The target was a NUDIX hydrolase from Planctomycetota.

Target sequence: MFVTDAAPLPYRIAVLCYLYDQDDRLLLLHRAKSPNAGLYSPIGGKLEVELGEGPHQCAVREIMEETGLEIPIDQVHLFGMVSERAYEGETHWLIFLFEVRQRIDPSRITTYEFDEGTLEWIDVDAVEQLPIPRTDREILWPNVRKHRGGFFSIHIECDTDPMSWSIHESSAD

Starting minibinder sequence: GYTRKQRLAFLQFKHDLRMDKVRAKFAGAALEKAGGTDPELLKEWQDRLQDVVDLVKNSQALRDEIAYARSQ

Here is the predicted structure of the unmutated complex.
């Protein structure tokens, strides 16, 4: 007698970081590499789970790694938690969404081009016109806009067509 | 012996080294953007490179102490 269990999908933890300038433009990465080559996304990345990195520490680190900006940890605001079940059928994600309290002068960033892509400042009203991931277009970006300065928690069933989602926390500034 | 605490210390060193290298890279880029001759940017770049050197040097002392502790 054999019981077959499918191997569980990995569950990873990441941050996404939303930086705004004085003209209310959002910093996005125009990706040059797979996956998502040609798409725009906020800067961010995975927690270093072996070190027990916290989400706020990760946000500060990813901002430094991708922009060279040293943002004090009390200037990053956690405004969202996103759980994605089976993203692309391959990975569960728990994603913490951060925004930086201070406005960023674009001239503080000295390098906009690197191997992973190009940083671009995009008017918030133009973001939905860009090639962005389907999850961002349909679900995340509308909720990011709605909850700026506040907080939301959302769960997304990614490996369905159509995708479904549920908001579990929602407050505005 | 080699402990979980020692493993965490080594992982933290690798993380810190990567971050110091990133800071040095951005300092170099800022100096280059300003034409390579700004004395304040040159000093900043040199300081960030020295941080990398110092961290590597301090890591050797940590590694030597771990090796000694394991031999006791």

All structures and binding outcomes described here were computational predictions, and none was measured experimentally.

## Step 1: R23Y

The mutation R23Y replaced an arginine in the binder's first helix that lay against target M64 and formed a salt bridge with target E70. The modelled interface deteriorated sharply, and the variant could not be placed reliably on the target. Tyrosine has neither the positive charge to pair with E70 nor the flexibility of arginine, and either loss could have contributed. The starting design remained the running best.

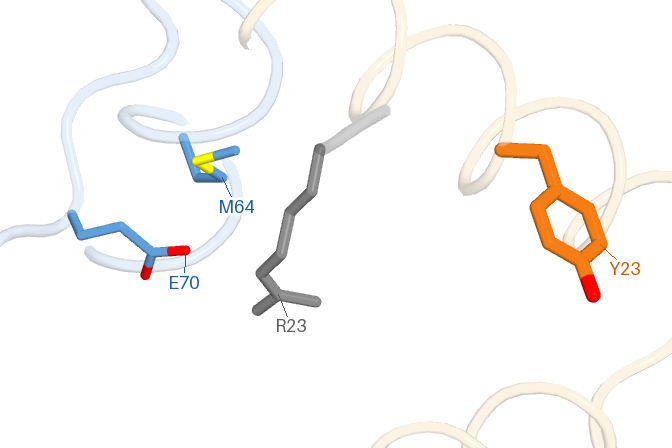
R23Y near target M64 and E70, with the variant laid onto the earlier design's pose; in the close-ups, the old side chain is gray, the new one orange and target residues blue. Here and below, any dashes link polar atoms that lie close in one sampled model; the discussion ignores those that don't recur across predictions.

## Step 2: G1M

G1M changed the binder's N-terminal glycine, a loop residue with no persistent contact with the target. Predicted binding was improved, and the variant became the running best. The methionine also stayed clear of the target, so the contacts did not explain the gain.

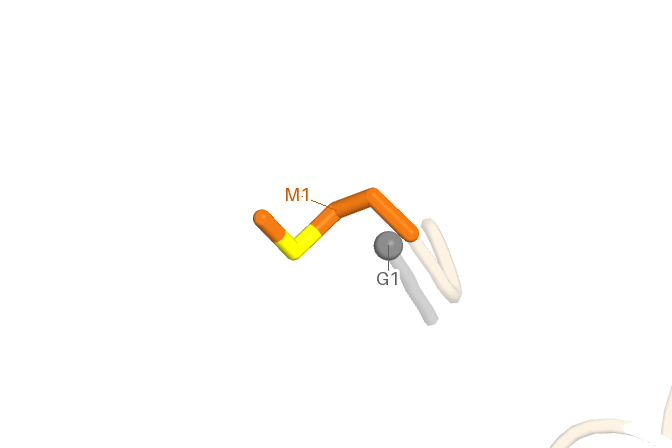
G1M, with no target residue near enough to be drawn.

## Step 3: L31F

L31F put an aromatic ring in place of a first-helix leucine that did not consistently touch the target. Predicted binding was essentially unchanged, and the mutation was not retained. The phenylalanine likewise remained outside the interface, where the exchange of one hydrophobic residue for another apparently mattered little.

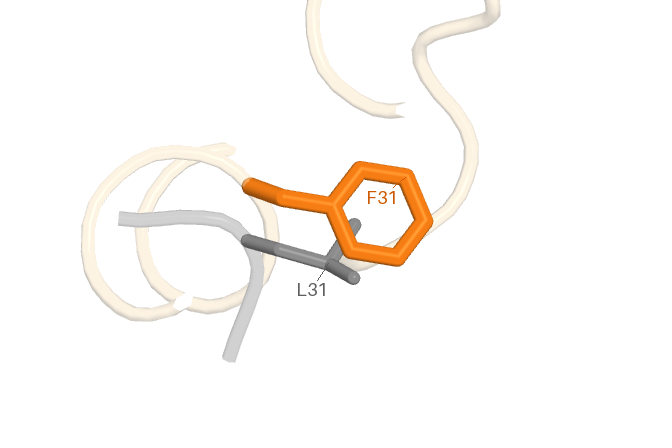
L31F, with no target residue within drawing range.

## Step 4: F26I

Binder F26, in the first helix, rested against target E65 and T67 at the end of a helix and G68 in the adjoining loop. The mutation F26I was predicted to destabilize the complex severely and was discarded. No dependable binding geometry emerged. Because glycine lacks a side chain, it leaves backbone exposed for a flat ring to cover, which the shorter, branched isoleucine probably could not do.

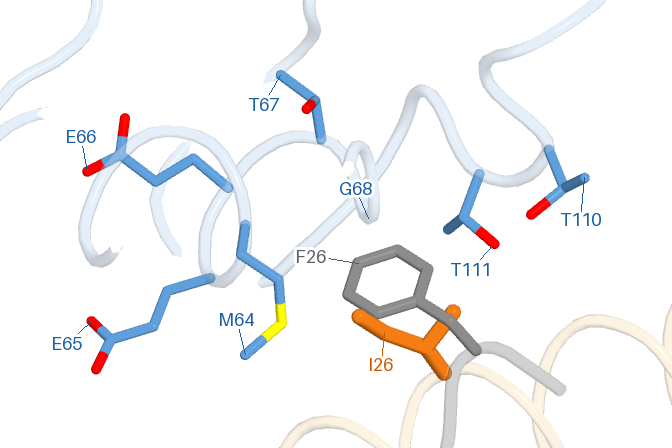
F26I beside target M64, E65, E66, T67, G68, T110 and T111.

## Step 5: F26M

F26M substituted methionine for the same ring, which covered target E65, T67 and G68. This variant was inferior to the running best by the score, and F26 was kept. The penalty was smaller than with isoleucine, although the binder's position was again uncertain. A flexible chain may have mimicked the ring's reach somewhat better, but the two substitutions together suggested that hydrophobicity alone was insufficient here.

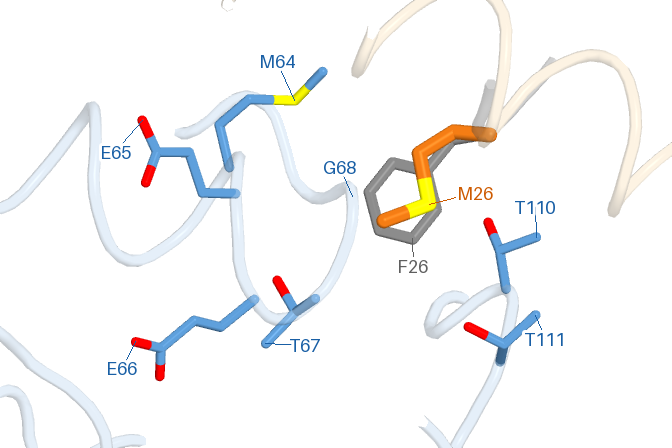
F26M with the target segment from M64 to G68, and target T110 and T111.

## Step 6: L11K/R23E

L11K/R23E altered two first-helix residues: L11, which in the running best only grazed target E50 and L51, and R23, which met target M64 and paired with E70. The double mutant was predicted to bind more weakly and was set aside.

Binder K11 lay against target E50 and formed a salt bridge with it. Binder E23 still touched M64, but the bridge to E70 was gone, as was the contact between binder H15 and target R61. Placing a negative charge near E70 may have cost more than the new ion pair returned, although the effects of the two mutations could not be separated.

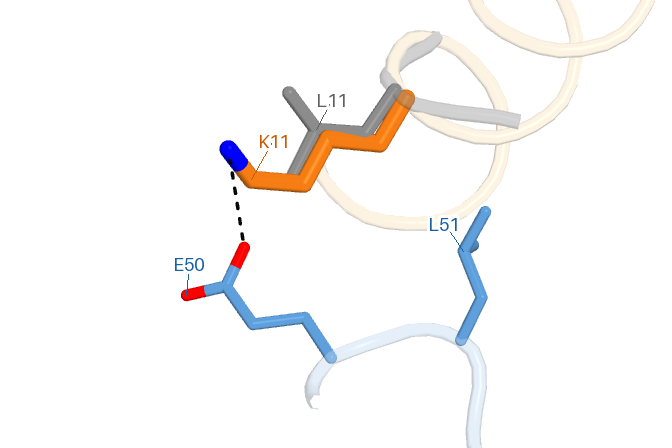
L11K near target E50 and L51, with the old binder laid onto the new pose.

## Step 7: Q12N

Q12N shortened by one methylene a first-helix glutamine that made marginal contact with target L51. The variant was far inferior by the score and was rejected. Its placement on the target was unreliable. Asparagine is less favorable in helices than glutamine and may have unsettled this part of the binder, but so light a contact did not account for so large a loss.

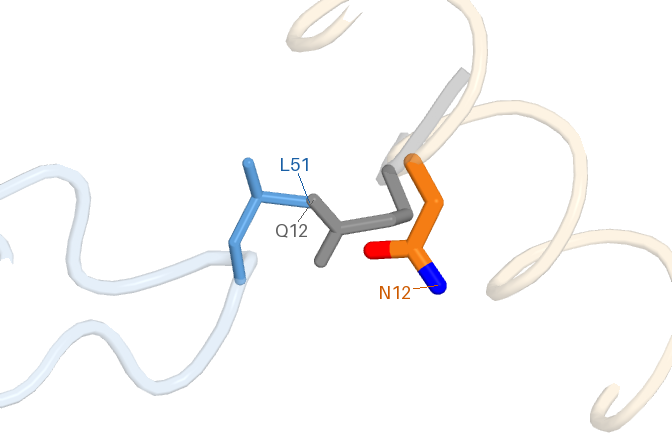
Q12N next to target L51.

## Step 8: V22I

V22I added a carbon to a first-helix valine that sat against target M64. Predicted binding was greatly reduced, so valine stayed in the running best. The model yielded no trustworthy arrangement of the complex. Extra bulk on a side chain that branches close to the backbone may have been hard to accommodate against the target helix, though this remained conjecture.

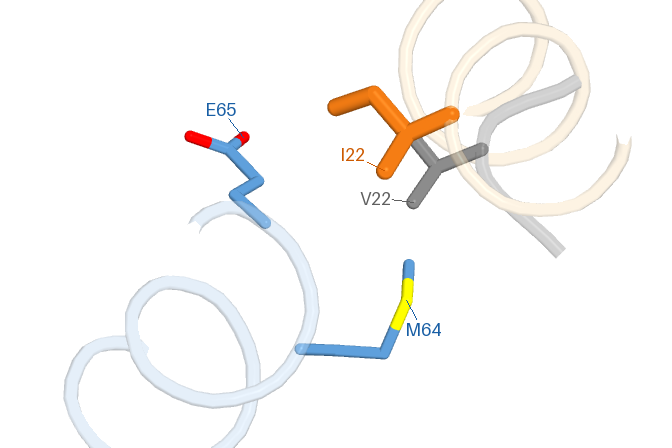
V22I facing target M64 and E65.

## Step 9: L11A

L11A trimmed the binder leucine that brushed target E50 and L51 to a methyl group. The modelled interface deteriorated, and the mutation was dropped. Alanine nevertheless nestled against both residues, and binder H15 gained a packing contact with target E48. The helix may have settled closer while burying less nonpolar surface, but the contacts themselves offered no clear cause for the decline.

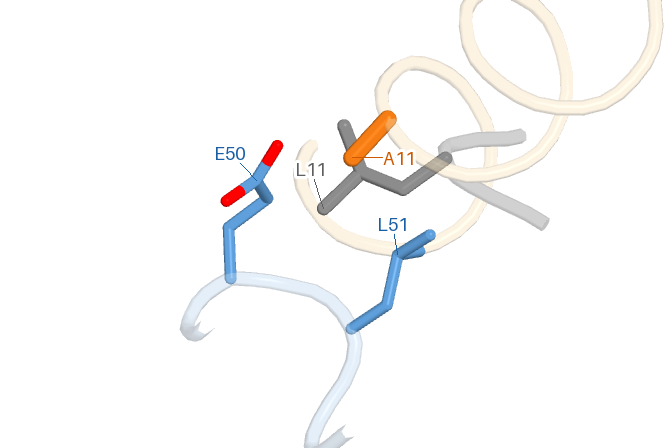
L11A alongside target E50 and L51.

## Step 10: R18S

Binder R18, in the first helix, formed salt bridges with target E48 and E65 despite lying near the positive charge of target R61. With R18S, the design was predicted to bind much more weakly, and the arginine was retained. The variant had no well-defined position on the target. Serine is too short to span the glutamates and carries no charge, so the result suggested that their attraction to arginine outweighed any repulsion from R61.

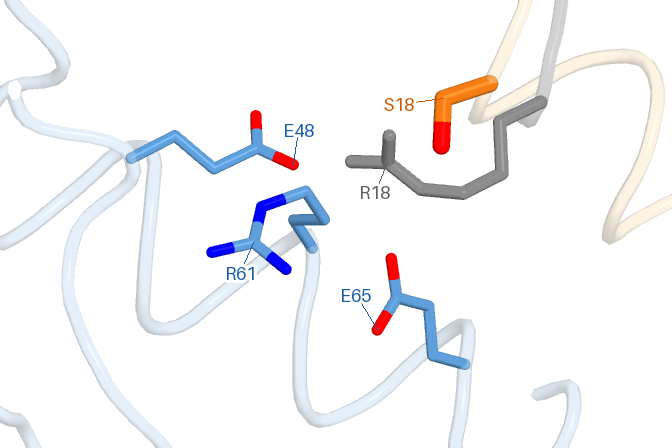
R18S among target E48, R61 and E65.

## Step 11: H15R/K33N

H15R/K33N changed two residues of the first helix. H15 had hydrogen-bonded to target E48 and touched L51 and R61, while K33 had leaned on target T110 in a loop. The pair was predicted to stabilize the complex, and both mutations entered the running best.

Binder R15 lay against target E48, L51, E53 and R61 and formed salt bridges with E48 and E53, although its charge was close to that of R61. Binder N33 made a hydrogen bond to the backbone of T110. A long cation suits an acidic loop, and an amide suits exposed backbone, so either mutation or both could have produced the gain.

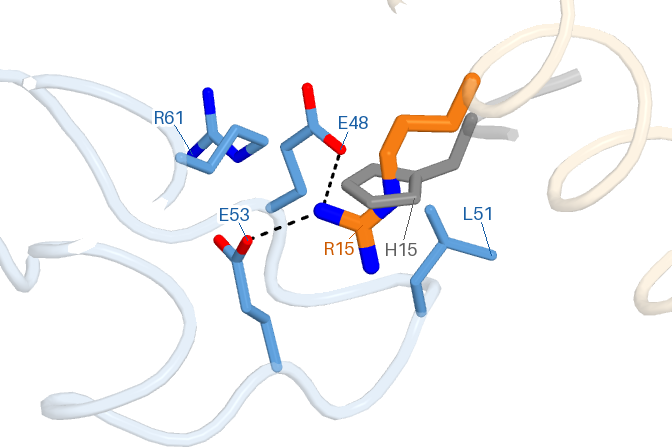
H15R with target E48, L51, E53 and R61.

## Step 12: Q12E

Q12E gave a negative charge to the binder glutamine that skimmed target L51, while preserving its length. The mutation was predicted to destabilize the complex strongly and was not carried forward. The binder could not be positioned with confidence. Repulsion from target E50 and the surrounding glutamates was plausible, but neutral asparagine had also fared very poorly, suggesting that both the reach and the neutrality of glutamine mattered.

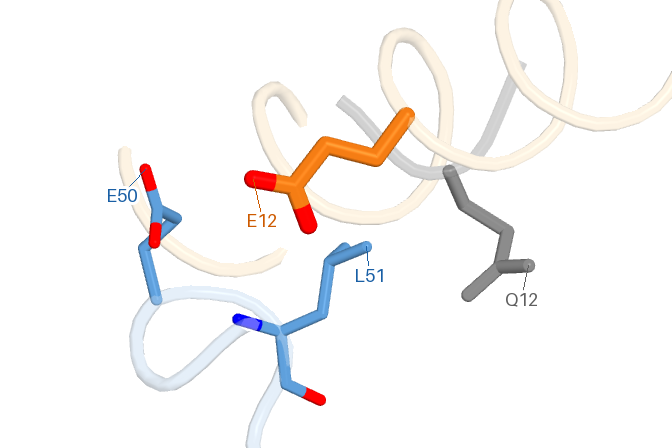
Q12E near target E50 and L51, with the variant laid onto the earlier design's pose.

## Step 13: E65Y

E65Y replaced the binder's own E65, a third-helix residue that made no lasting contact with the target. The variant was superior by the score and took over as the running best. Tyrosine did not engage the target either, leaving the gain unexplained by contacts. Removing a negative charge opposite an acidic surface, or altering the binder's own packing, might have helped indirectly.

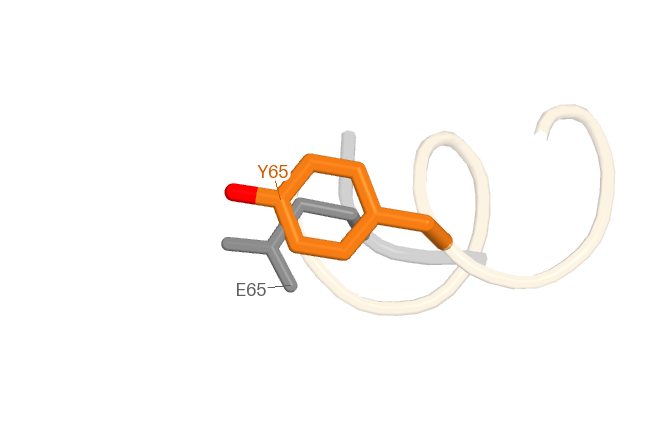
Binder mutation E65Y, with no target residue close enough to appear.

## Step 14: L8I

In the running best, L8, early in the binder's first helix, lay against target L51. Its mutation to the isomeric residue, L8I, reduced predicted binding and was not adopted. Isoleucine made only glancing contact with L51. Moving the branch toward the backbone may have worsened the fit between these nonpolar side chains.

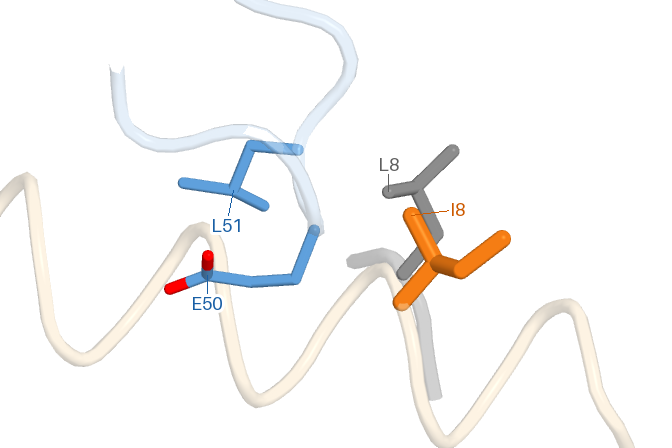
L8I opposite target E50 and L51.

## Step 15: V22K

V22K placed a long, charged side chain where the binder's valine touched target M64. The modelled interface improved, making this variant the running best.

Lysine preserved the contact with M64 and added a hydrogen bond to the backbone of target E65, while binder F26 now reached M64 as well. The slender, flexible chain could apparently lie along the methionine and deliver its amino group to a backbone carbonyl near the helix end. Isoleucine could offer no such bond, so shape and polarity seemed to matter more than size alone.

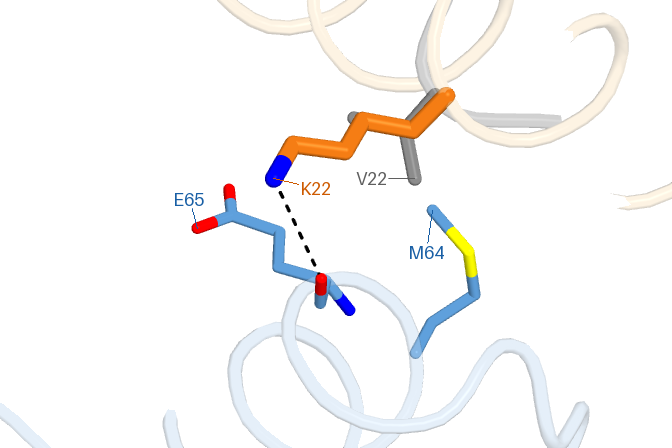
V22K against target M64 and E65.

## Step 16: L8V

L8V shortened the binder leucine that contacted target L51. Predicted binding stayed about level, and the running best kept L8. Valine touched target E50 and L51 only lightly. Since isoleucine had also loosened this contact, neither weaker packing nor branching near the backbone was enough to explain its penalty, and the difference between the two variants remained unresolved.

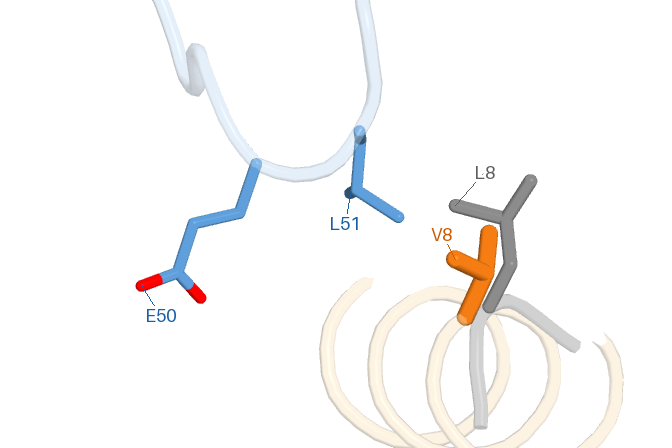
L8V close to target E50 and L51.

## Step 17: M19L

M19L exchanged a first-helix methionine that lay across R61, M64 and E65 on the target helix. The variant was comparable to the running best by the score and did not replace it. Leucine met the same residues, suggesting that either medium-sized hydrophobic side chain could cover M64 and the nonpolar stems of its charged neighbors.

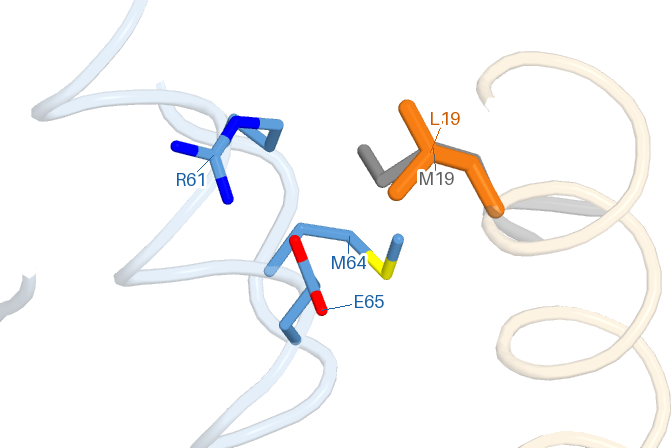
M19L over target R61, M64 and E65.

## Step 18: R18Q

R18Q substituted a neutral amide for the binder arginine that bridged target E48 and E65. The design was predicted to bind more weakly, and R18 was preserved.

Glutamine made no sustained contact with the target. Binder R15 formed a new salt bridge with target E65 but gave up both its packing and its ion pair with E53. This partial compensation, unavailable when R18S was tested alongside H15, might explain the milder loss, as might the greater helix propensity of glutamine. Both variants pointed to a need for positive charge at position 18.

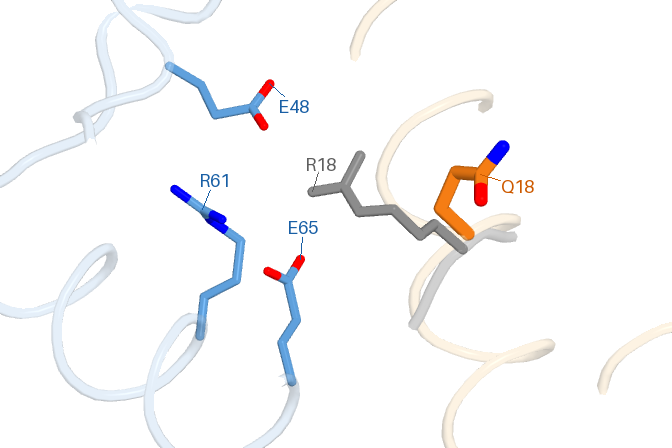
R18Q amid target E48, R61 and E65.

## Final design and target preferences

The best design overall came from step 15 and carried G1M/H15R/V22K/K33N/E65Y. It was far superior to the starting design by the score, and its interface was predicted with confidence.

Final sequence: MYTRKQRLAFLQFKRDLRMDKKRAKFAGAALENAGGTDPELLKEWQDRLQDVVDLVKNSQALRDYIAYARSQ

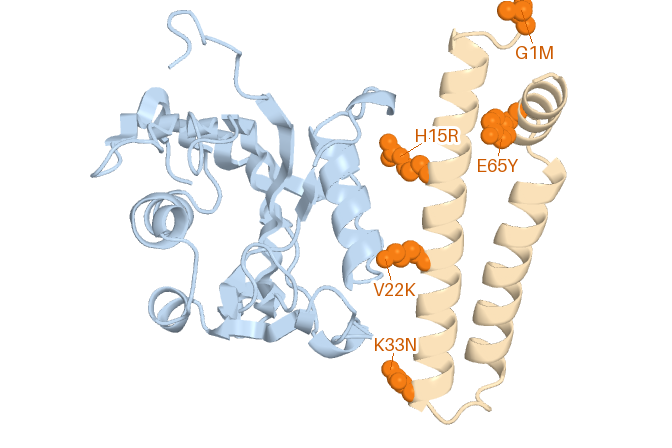
The whole final complex, with the target pale blue, the binder pale orange and the side chains that differ from the start shown as orange spheres.

The predictions favored a single binder helix presenting long, positive side chains to an acidic surface. Binder R18 paired with target E48 and E65, R23 with E70, and R15 with E48 and E53. Binder K22 and N33 hydrogen-bonded to the target backbone at E65 and T110, respectively, although R15 and N33 were only assessed together.

The favored nonpolar contacts were an aromatic ring at binder position 26, over target M64, E65, T67 and G68, and methionine or leucine at 19. Near target L51, the predictions preferred leucine at binder position 11 and glutamine at 12, with leucine or valine acceptable at 8. Binder M1 and Y65 helped without evident contacts.

The predictions argued against removing the positive charge at binder positions 18 or 23, replacing the ring at 26, shortening or acidifying Q12, trimming L11 to alanine, and placing isoleucine at 8 or 22.